# Editing a minibinder against a Chondromyces STAS/SEC14 protein

The target is a STAS/SEC14 domain-containing protein from Chondromyces, possibly just one domain of it.

Target sequence: MIEDSFGKHHLRYTAPALIEFTVRGPISEQDAVGITGFITEHTRTQPDVLVLVDVTEMGSMSPGARKLAAVSAEQVAYRVLAFHGASFQTRLLVTLTIGAMRLLSDSNHEVRFFKSPTEARTWIEARHHALYAAVPTRRSGTF

Starting binder, 72 residues: MSKKLEKILKNPKYLKKFVKELVKEAYKELKDENGDDLDDDELKRSIYAELPDAIAFILAFFDYAEKKAKKN

Backbone model:
Amino acid sequence: MIEDSFGKHHLRYTAPALIEFTVRGPISEQDAVGITGFITEHTRTQPDVLVLVDVTEMGSMSPGARKLAAVSAEQVAYRVLAFHGASFQTRLLVTLTIGAMRLLSDSNHEVRFFKSPTEARTWIEARHHALYAAVPTRRSGTF
Amino acid sequence: MSKKLEKILKNPKYLKKFVKELVKEAYKELKDENGDDLDDDELKRSIYAELPDAIAFILAFFDYAEKKAKKN
């Protein structure tokens, strides 16, 4: 697990392909560059990147958030996104943006919104495991 | 990617189809996740109200990507 911060925003990477992103206020253009670099550095070789996004404190859509979306979409193979804390306005904008990207690129992104942070985490951790469980490594012991 | 979007924006028939499909997909996603929380007419009005901002966002997205590729 690797963590970093860009401005007030927090990023966490869990191998092989899970990114956790906590948005706190507006995303500056400088933040967007740093965040994209973090995601790319840890996931560039992965065919399916999963992102858990906490947008509780995001507020309005900022120019930096637009830059983050634009830059990262070229460099990151996003496959699964889970959002929690989204206002209706944020859900609507994200839904329209992802829908447009699907129509333009024939991509098959999986996007879900959750009311509960715990439910969102549980769901995306299960998706992460399902996509990357190549060989059973579970032991029959107790931890 | 910008070529497909540019083709759509230049042809009213393609643009109309693109918008219809986009609204249909957005309505389905938001209705499935909200269940009974939203009136159908209110949801549709909200989708159409946000379309200009979403399209502007997507245009900025593709324009930025094109400029970055040219620098490399």

The site lies mainly on two target helices. One runs from Phe88 to Leu104 and is largely hydrophobic, apart from residues such as Arg91 and Arg102. The other carries Arg66, Ala70, Val71 and Glu74.

All structures and outcomes here are computed from modelled complexes, not measured. Each design edits the incumbent, meaning the best binder so far, and is compared with it.

## Design 1

Q: In binder helix 1, Leu5 rests against target Leu104 and Ile8 grazes it. What do L5F and I8V do?

A: They are predicted to be neutral, so the incumbent stays. Phe5 keeps the contact while Val8 loses it. The larger ring finds no additional partner.

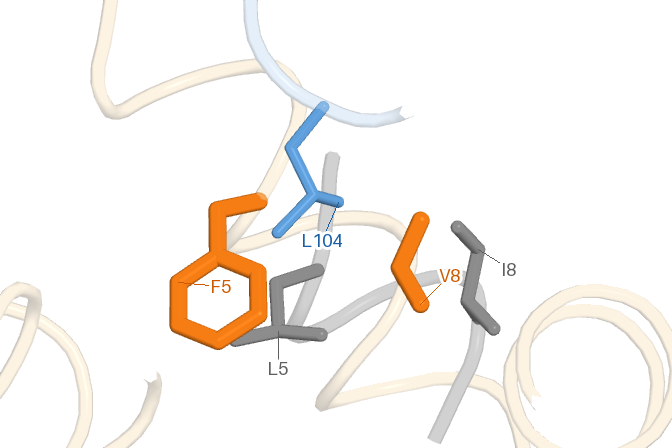
L5F and I8V beside target Leu104, with old side chains gray, new ones orange and target residues blue. Only one of the repeated predictions is pictured each time, with dashes for its possible hydrogen bonds; some don't hold up in repeat predictions, and the text doesn't count them.

## Design 2

Q: Glu33, in binder helix 2, forms a salt bridge with target Arg91. What happens when E33R reverses its charge?

A: The design ranks about the same and is set aside. Arg33 lies against the like-charged target Arg112 instead, which suggests the bridge is dispensable.

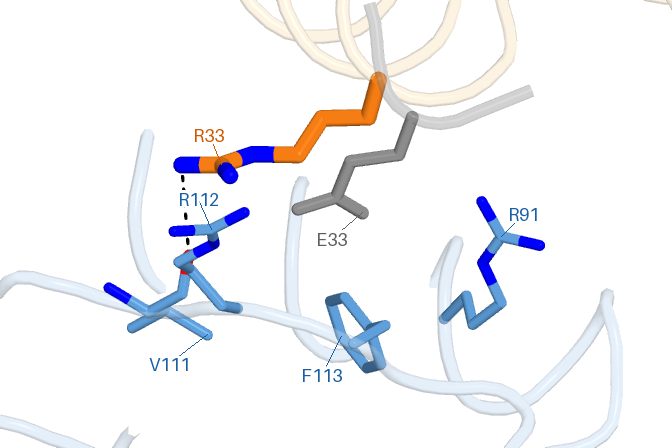
E33R near target Arg91 and Arg112.

## Design 3

Q: Binder Leu30, also in helix 2, touches target Arg91, Leu92 and Thr95. How does L30D fare?

A: It is predicted to be deleterious, and the binder cannot be placed reliably. Aspartate probably removes hydrophobic packing and puts a charge where little water can reach it.

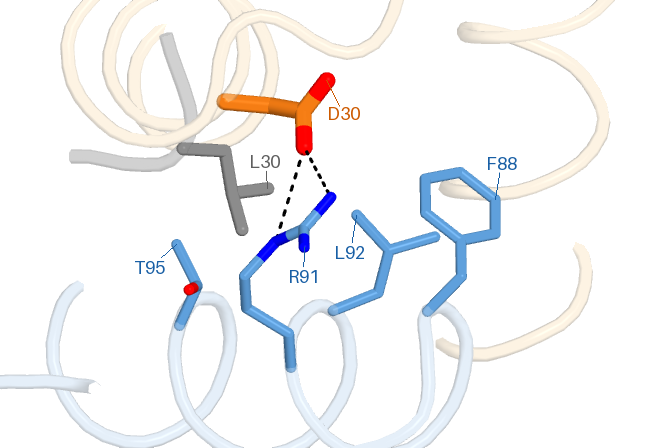
L30D among target Phe88, Arg91, Leu92 and Thr95.

## Design 4

Q: E33Y replaces the partner of target Arg91, and S46H enlarges a helix 3 serine touching target Phe88. Do rings matter here?

A: Predicted binding is about unchanged, and neither edit is kept. Binder Tyr33 meets target Arg91, Phe113 and Lys115, while binder His46 retains the serine's contact. New packing may simply offset the lost bridge.

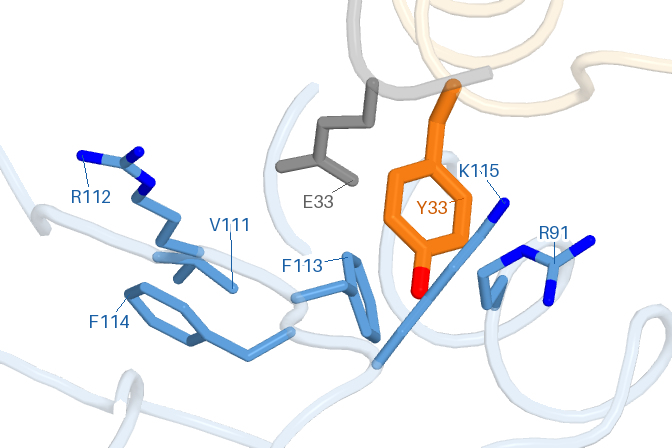
E33Y near target Arg91, Phe113 and Lys115.

## Design 5

Q: The binder's terminal Met1 touches target Ser105, and its helix 3 residues Ala54 and Ile58 touch target Leu96 and Ala100. What follows from M1Q, A54Y and I58Y?

A: The design ranks worse, with no dependable pose. Two tyrosines may crowd the target helix, though no edit is isolated.

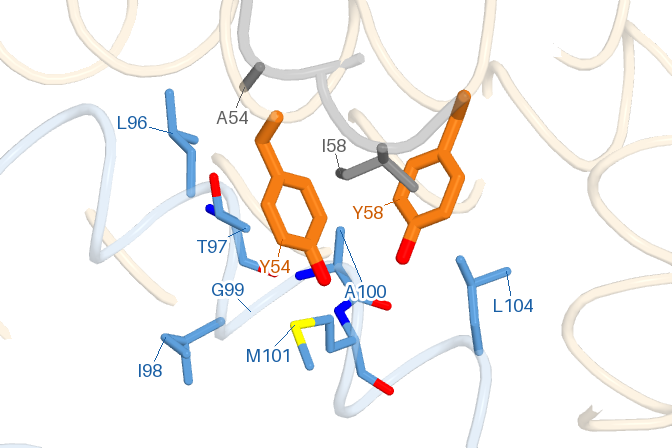
A54Y and I58Y laid onto the incumbent's pose, near target Leu96 and Ala100.

## Design 6

Q: Binder Glu29 and Glu33 pair with target Arg102 and Arg91. What if E29Q neutralizes one and E33D shortens the other?

A: The pair is predicted to be neutral and is dropped. Both salt bridges disappear, while binder Gln29 still touches target Thr95. These helix 2 charge pairs apparently contribute little.

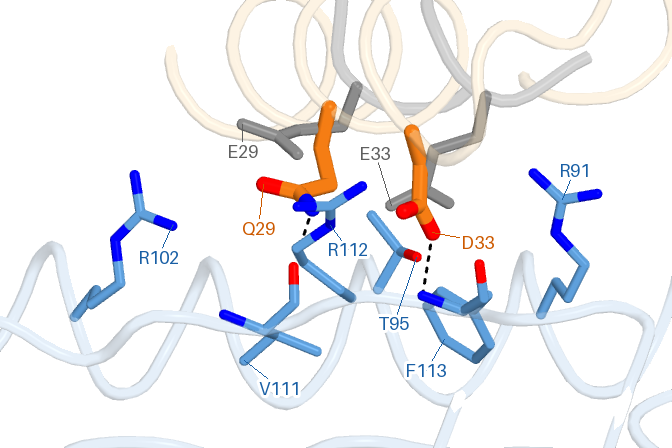
E29Q and E33D near target Arg91, Thr95 and Arg102.

## Design 7

Q: Binder Met1, Glu21 (helix 2) and Leu38 (loop) touch target Ser105, Leu103 and Phe88, respectively. How do M1L, E21D and L38M rank?

A: About level with the incumbent, which stays. Those contacts persist, and binder Leu1 adds target Leu104. Preserving each side chain's character probably explains the tolerance.

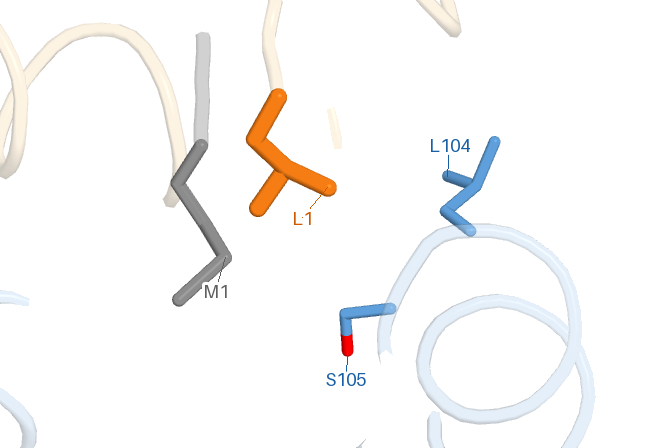
M1L beside target Leu104 and Ser105.

## Design 8

Q: In binder helix 3, Leu43 meets target Phe88, while Ile47 and Glu50 meet target Leu92. What comes of L43I, I47F and E50R?

A: They are predicted to impair binding, leaving the pose uncertain. Added bulk around target Leu92 or the reversed charge could be responsible.

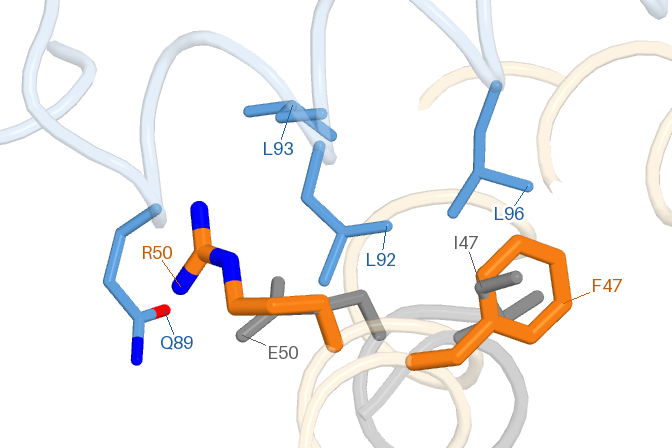
E50R and I47F laid onto the incumbent's pose, near target Gln89 and Leu92.

## Design 9

Q: Binder loop residue Asn34 hydrogen-bonds to target Arg91. In helix 3, binder Phe61 touches target Ala70 and Ala73, and binder Ala65 brushes target Glu74. What about N34G, F61K and A65L?

A: The set is predicted to be neutral and is not adopted. Binder Lys61 forms a salt bridge with target Glu74, which binder Leu65 also contacts. These gains may balance losing the ring and the asparagine's hydrogen bond.

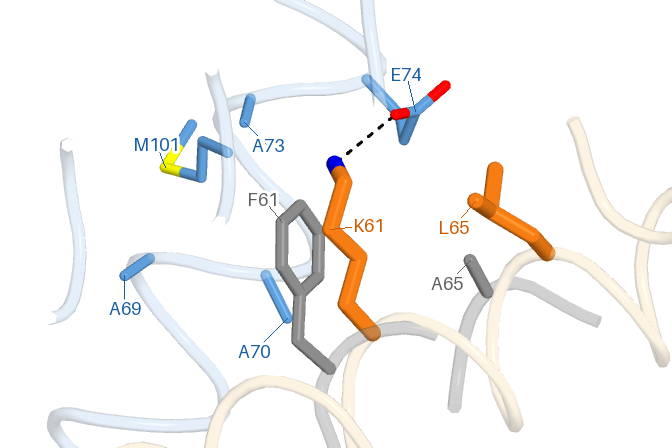
F61K and A65L near target Ala70, Ala73 and Glu74.

## Design 10

Q: M1L alters the residue beside target Ser105, and L51R replaces a helix 3 leucine skimming target Leu96. What is the effect?

A: The design is predicted to bind worse, and its placement is unclear. Since design 7 tolerates M1L, suspicion falls on a charge introduced beside hydrophobic surface.

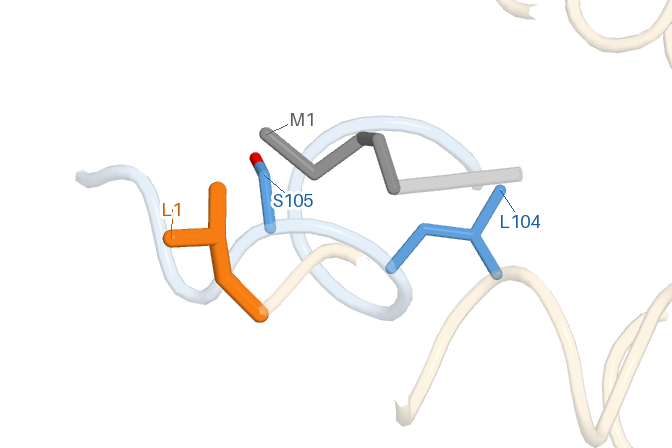
M1L laid onto the incumbent's pose, near target Leu104 and Ser105.

## Design 11

Q: Binder Phe18, in helix 2, covers target Ala100, Leu103 and Leu104. Binder Glu50 touches target Leu92, while binder Phe62, also in helix 3, has no steady partner. How do F18Q, E50D and F62I fare?

A: They rank worse and yield no trustworthy complex. Losing the hydrophobic cover of Phe18 is a plausible but unproven cause.

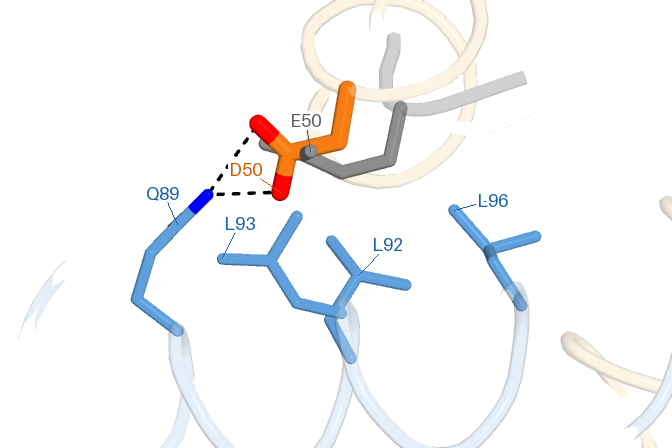
E50D near target Gln89, Leu92 and Leu96.

## Design 12

Q: Binder Ser46 touches target Phe88, whereas binder Gly35 (loop) and Glu66 (helix 3) make no steady contact. What do G35D, S46A and E66K do?

A: They are predicted to be beneficial, and this design becomes the incumbent. Of the new residues, only Ala46 contacts the target, still at Phe88, and binder Phe61 gains target Ala69. Alanine suits both a helix and an aromatic neighbor, but the credit cannot be separated.

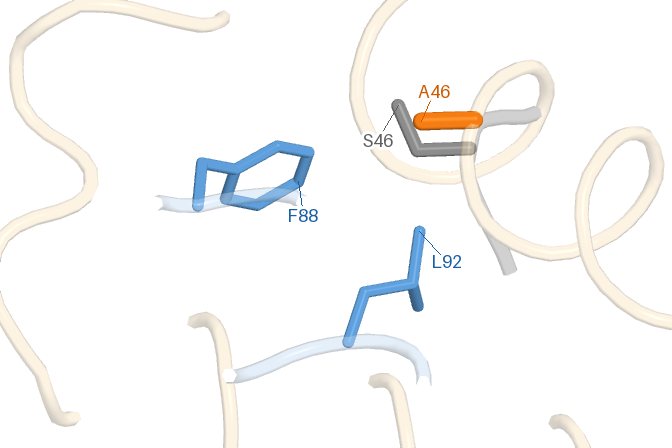
S46A beside target Phe88 and Leu92.

## Design 13

Q: In binder helix 3, Glu50 now lies against target Leu92 and Leu96, and binder Ala60 lacks a steady contact. What happens with E50G and A60Y?

A: The design ranks better, so both edits carry forward. Binder Gly50 only brushes those leucines, and binder Tyr60 lightly meets target Arg66 and Lys67. Removing a charge from hydrophobic surface may help, as may the new ring.

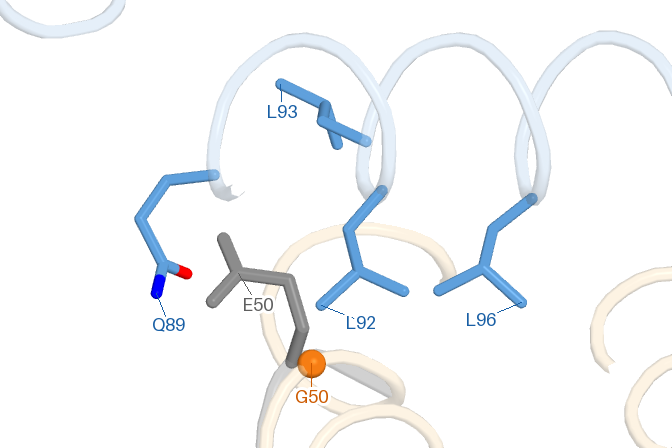
E50G near target Leu92 and Leu96.

## Design 14

Q: Binder Asp35 now touches target Lys115, binder Leu43 meets target Phe88, and binder Gly50 grazes target Leu92 and Leu96. How do D35Y, L43F and G50L rank?

A: Far worse, with no reliable docking arrangement. All three add bulk, which may prevent a close approach.

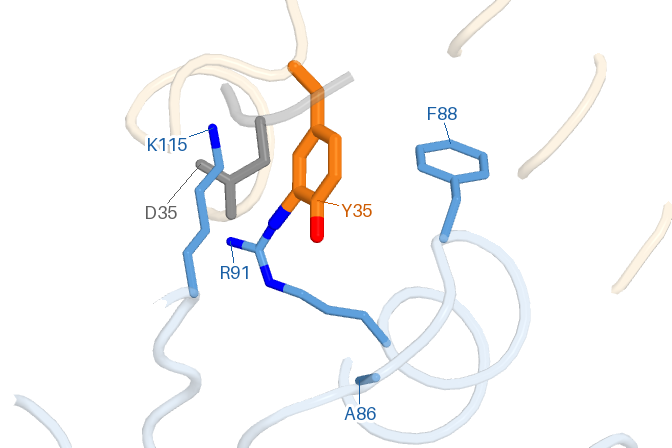
D35Y near target Phe88, Arg91 and Lys115.

## Design 15

Q: Binder Glu29 engages target Thr95 and Arg102. In binder helix 3, Leu51 skims target Leu96 and Tyr64 touches target Val71. What follows from E29I, L51E and Y64K?

A: The combination is predicted to be strongly deleterious, and the pose is unresolved. As in design 10, a charge at position 51 is suspect, although the other edits may contribute.

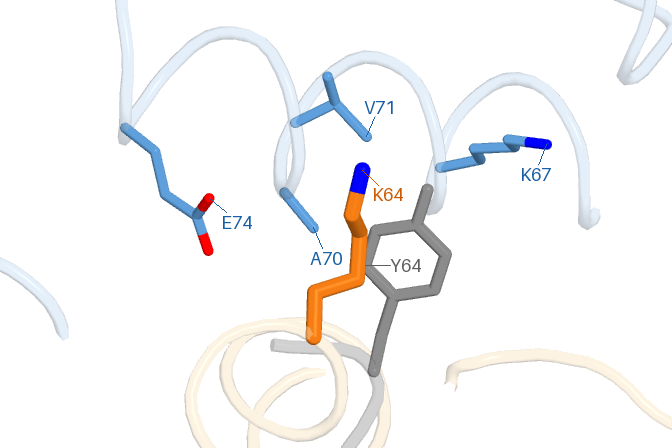
Y64K near target Ala70, Val71 and Glu74.

## Design 16

Q: In binder helix 2, Phe18 and Leu22 together cover target Leu96, Gly99, Ala100, Leu103 and Leu104. Binder Phe62 has no steady partner. What do F18L, L22F and F62L do?

A: The design is predicted to bind far worse. Binder Leu18 keeps only target Leu103, binder Phe22 loses target Ala100 and Leu103, and binder Leu62 just reaches target Leu104. All remain hydrophobic, so shape appears to matter.

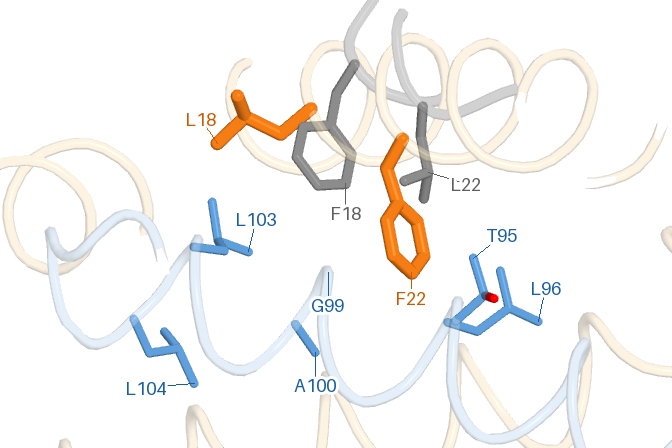
L22F and F18L near target Leu96, Gly99, Ala100 and Leu103.

## Design 17

Q: Binder Ile8 grazes target Leu104, while binder Glu25 (helix 2) and Ala56 (helix 3) lack steady contacts. What about I8V, E25Y and A56E?

A: They are predicted to improve binding and join the incumbent. Binder Tyr25 lies across target Thr95, Gly99 and Arg102, where the glycine probably leaves room for a ring. Binder Glu56 forms a salt bridge with target Arg66. Either could explain the gain, while Val8 stays marginal.

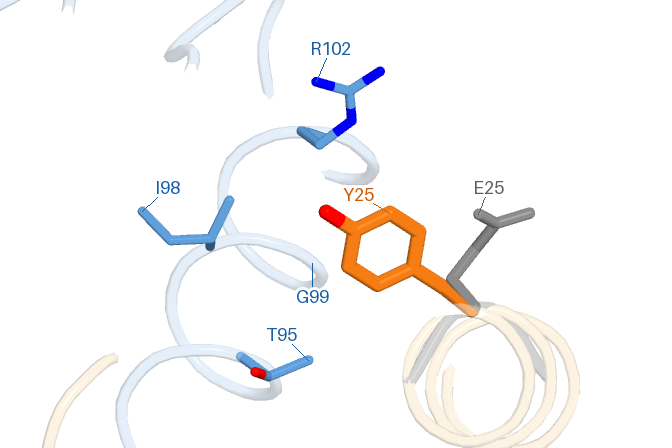
E25Y near target Thr95, Ile98, Gly99 and Arg102.

## Design 18

Q: Binder Ala54, in helix 3, rests on target Leu96. What happens when A54G removes its methyl group?

A: The design ranks better and becomes the incumbent. Binder Gly54 lightly touches target Leu93 and Leu96. Binder Tyr25, Leu30 and Glu33 gain target Ile98, Phe88 and Phe113, respectively, while binder Leu38 loses its contact and Glu56 its bridge. The smaller residue may let the helices settle together differently.

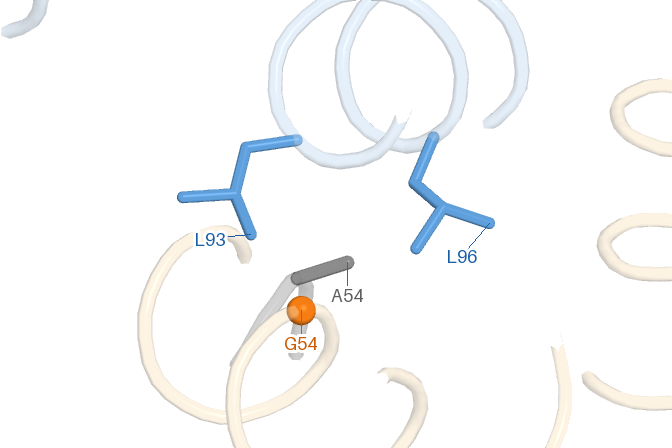
A54G beside target Leu93 and Leu96.

## What the predictions favor

Design 18 is the overall best and is predicted to bind far better than the start. It carries I8V, E25Y, G35D, S46A, E50G, A54G, A56E, A60Y and E66K.

Final sequence: MSKKLEKVLKNPKYLKKFVKELVKYAYKELKDENDDDLDDDELKRAIYAGLPDGIEFILYFFDYAKKKAKKN

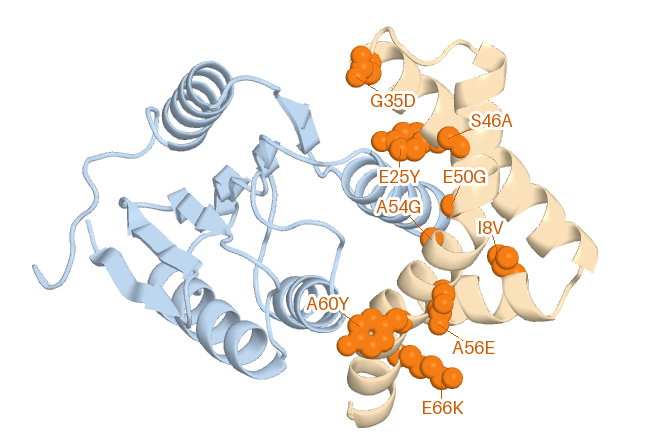
The final complex, with the target pale blue, the binder pale orange and side chains that differ from the start as orange spheres.

The predictions favor closely fitted hydrophobic cover along the target helix from Phe88 to Leu104. Binder Phe18 and Leu22 cover one end, Tyr25 the middle, and Leu30, Leu43, Ala46 and Ile47 the other end, with Leu51, Ile58 and Phe62 alongside. The binder's aromatic Phe57, Tyr60, Phe61 and Tyr64 face the other target helix, where binder Asp53 pairs with target Arg66.

Small residues are favored opposite target Leu96: glycine at binder position 54 and, less certainly, at 50. Salt bridges from positions 29 and 33 appear optional. The predictions disfavor aspartate at 30 and, judging only from combined edits, charge at 51, reshaping of 18 and 22, and extra bulk at 43, 47, 50, 54 and 58.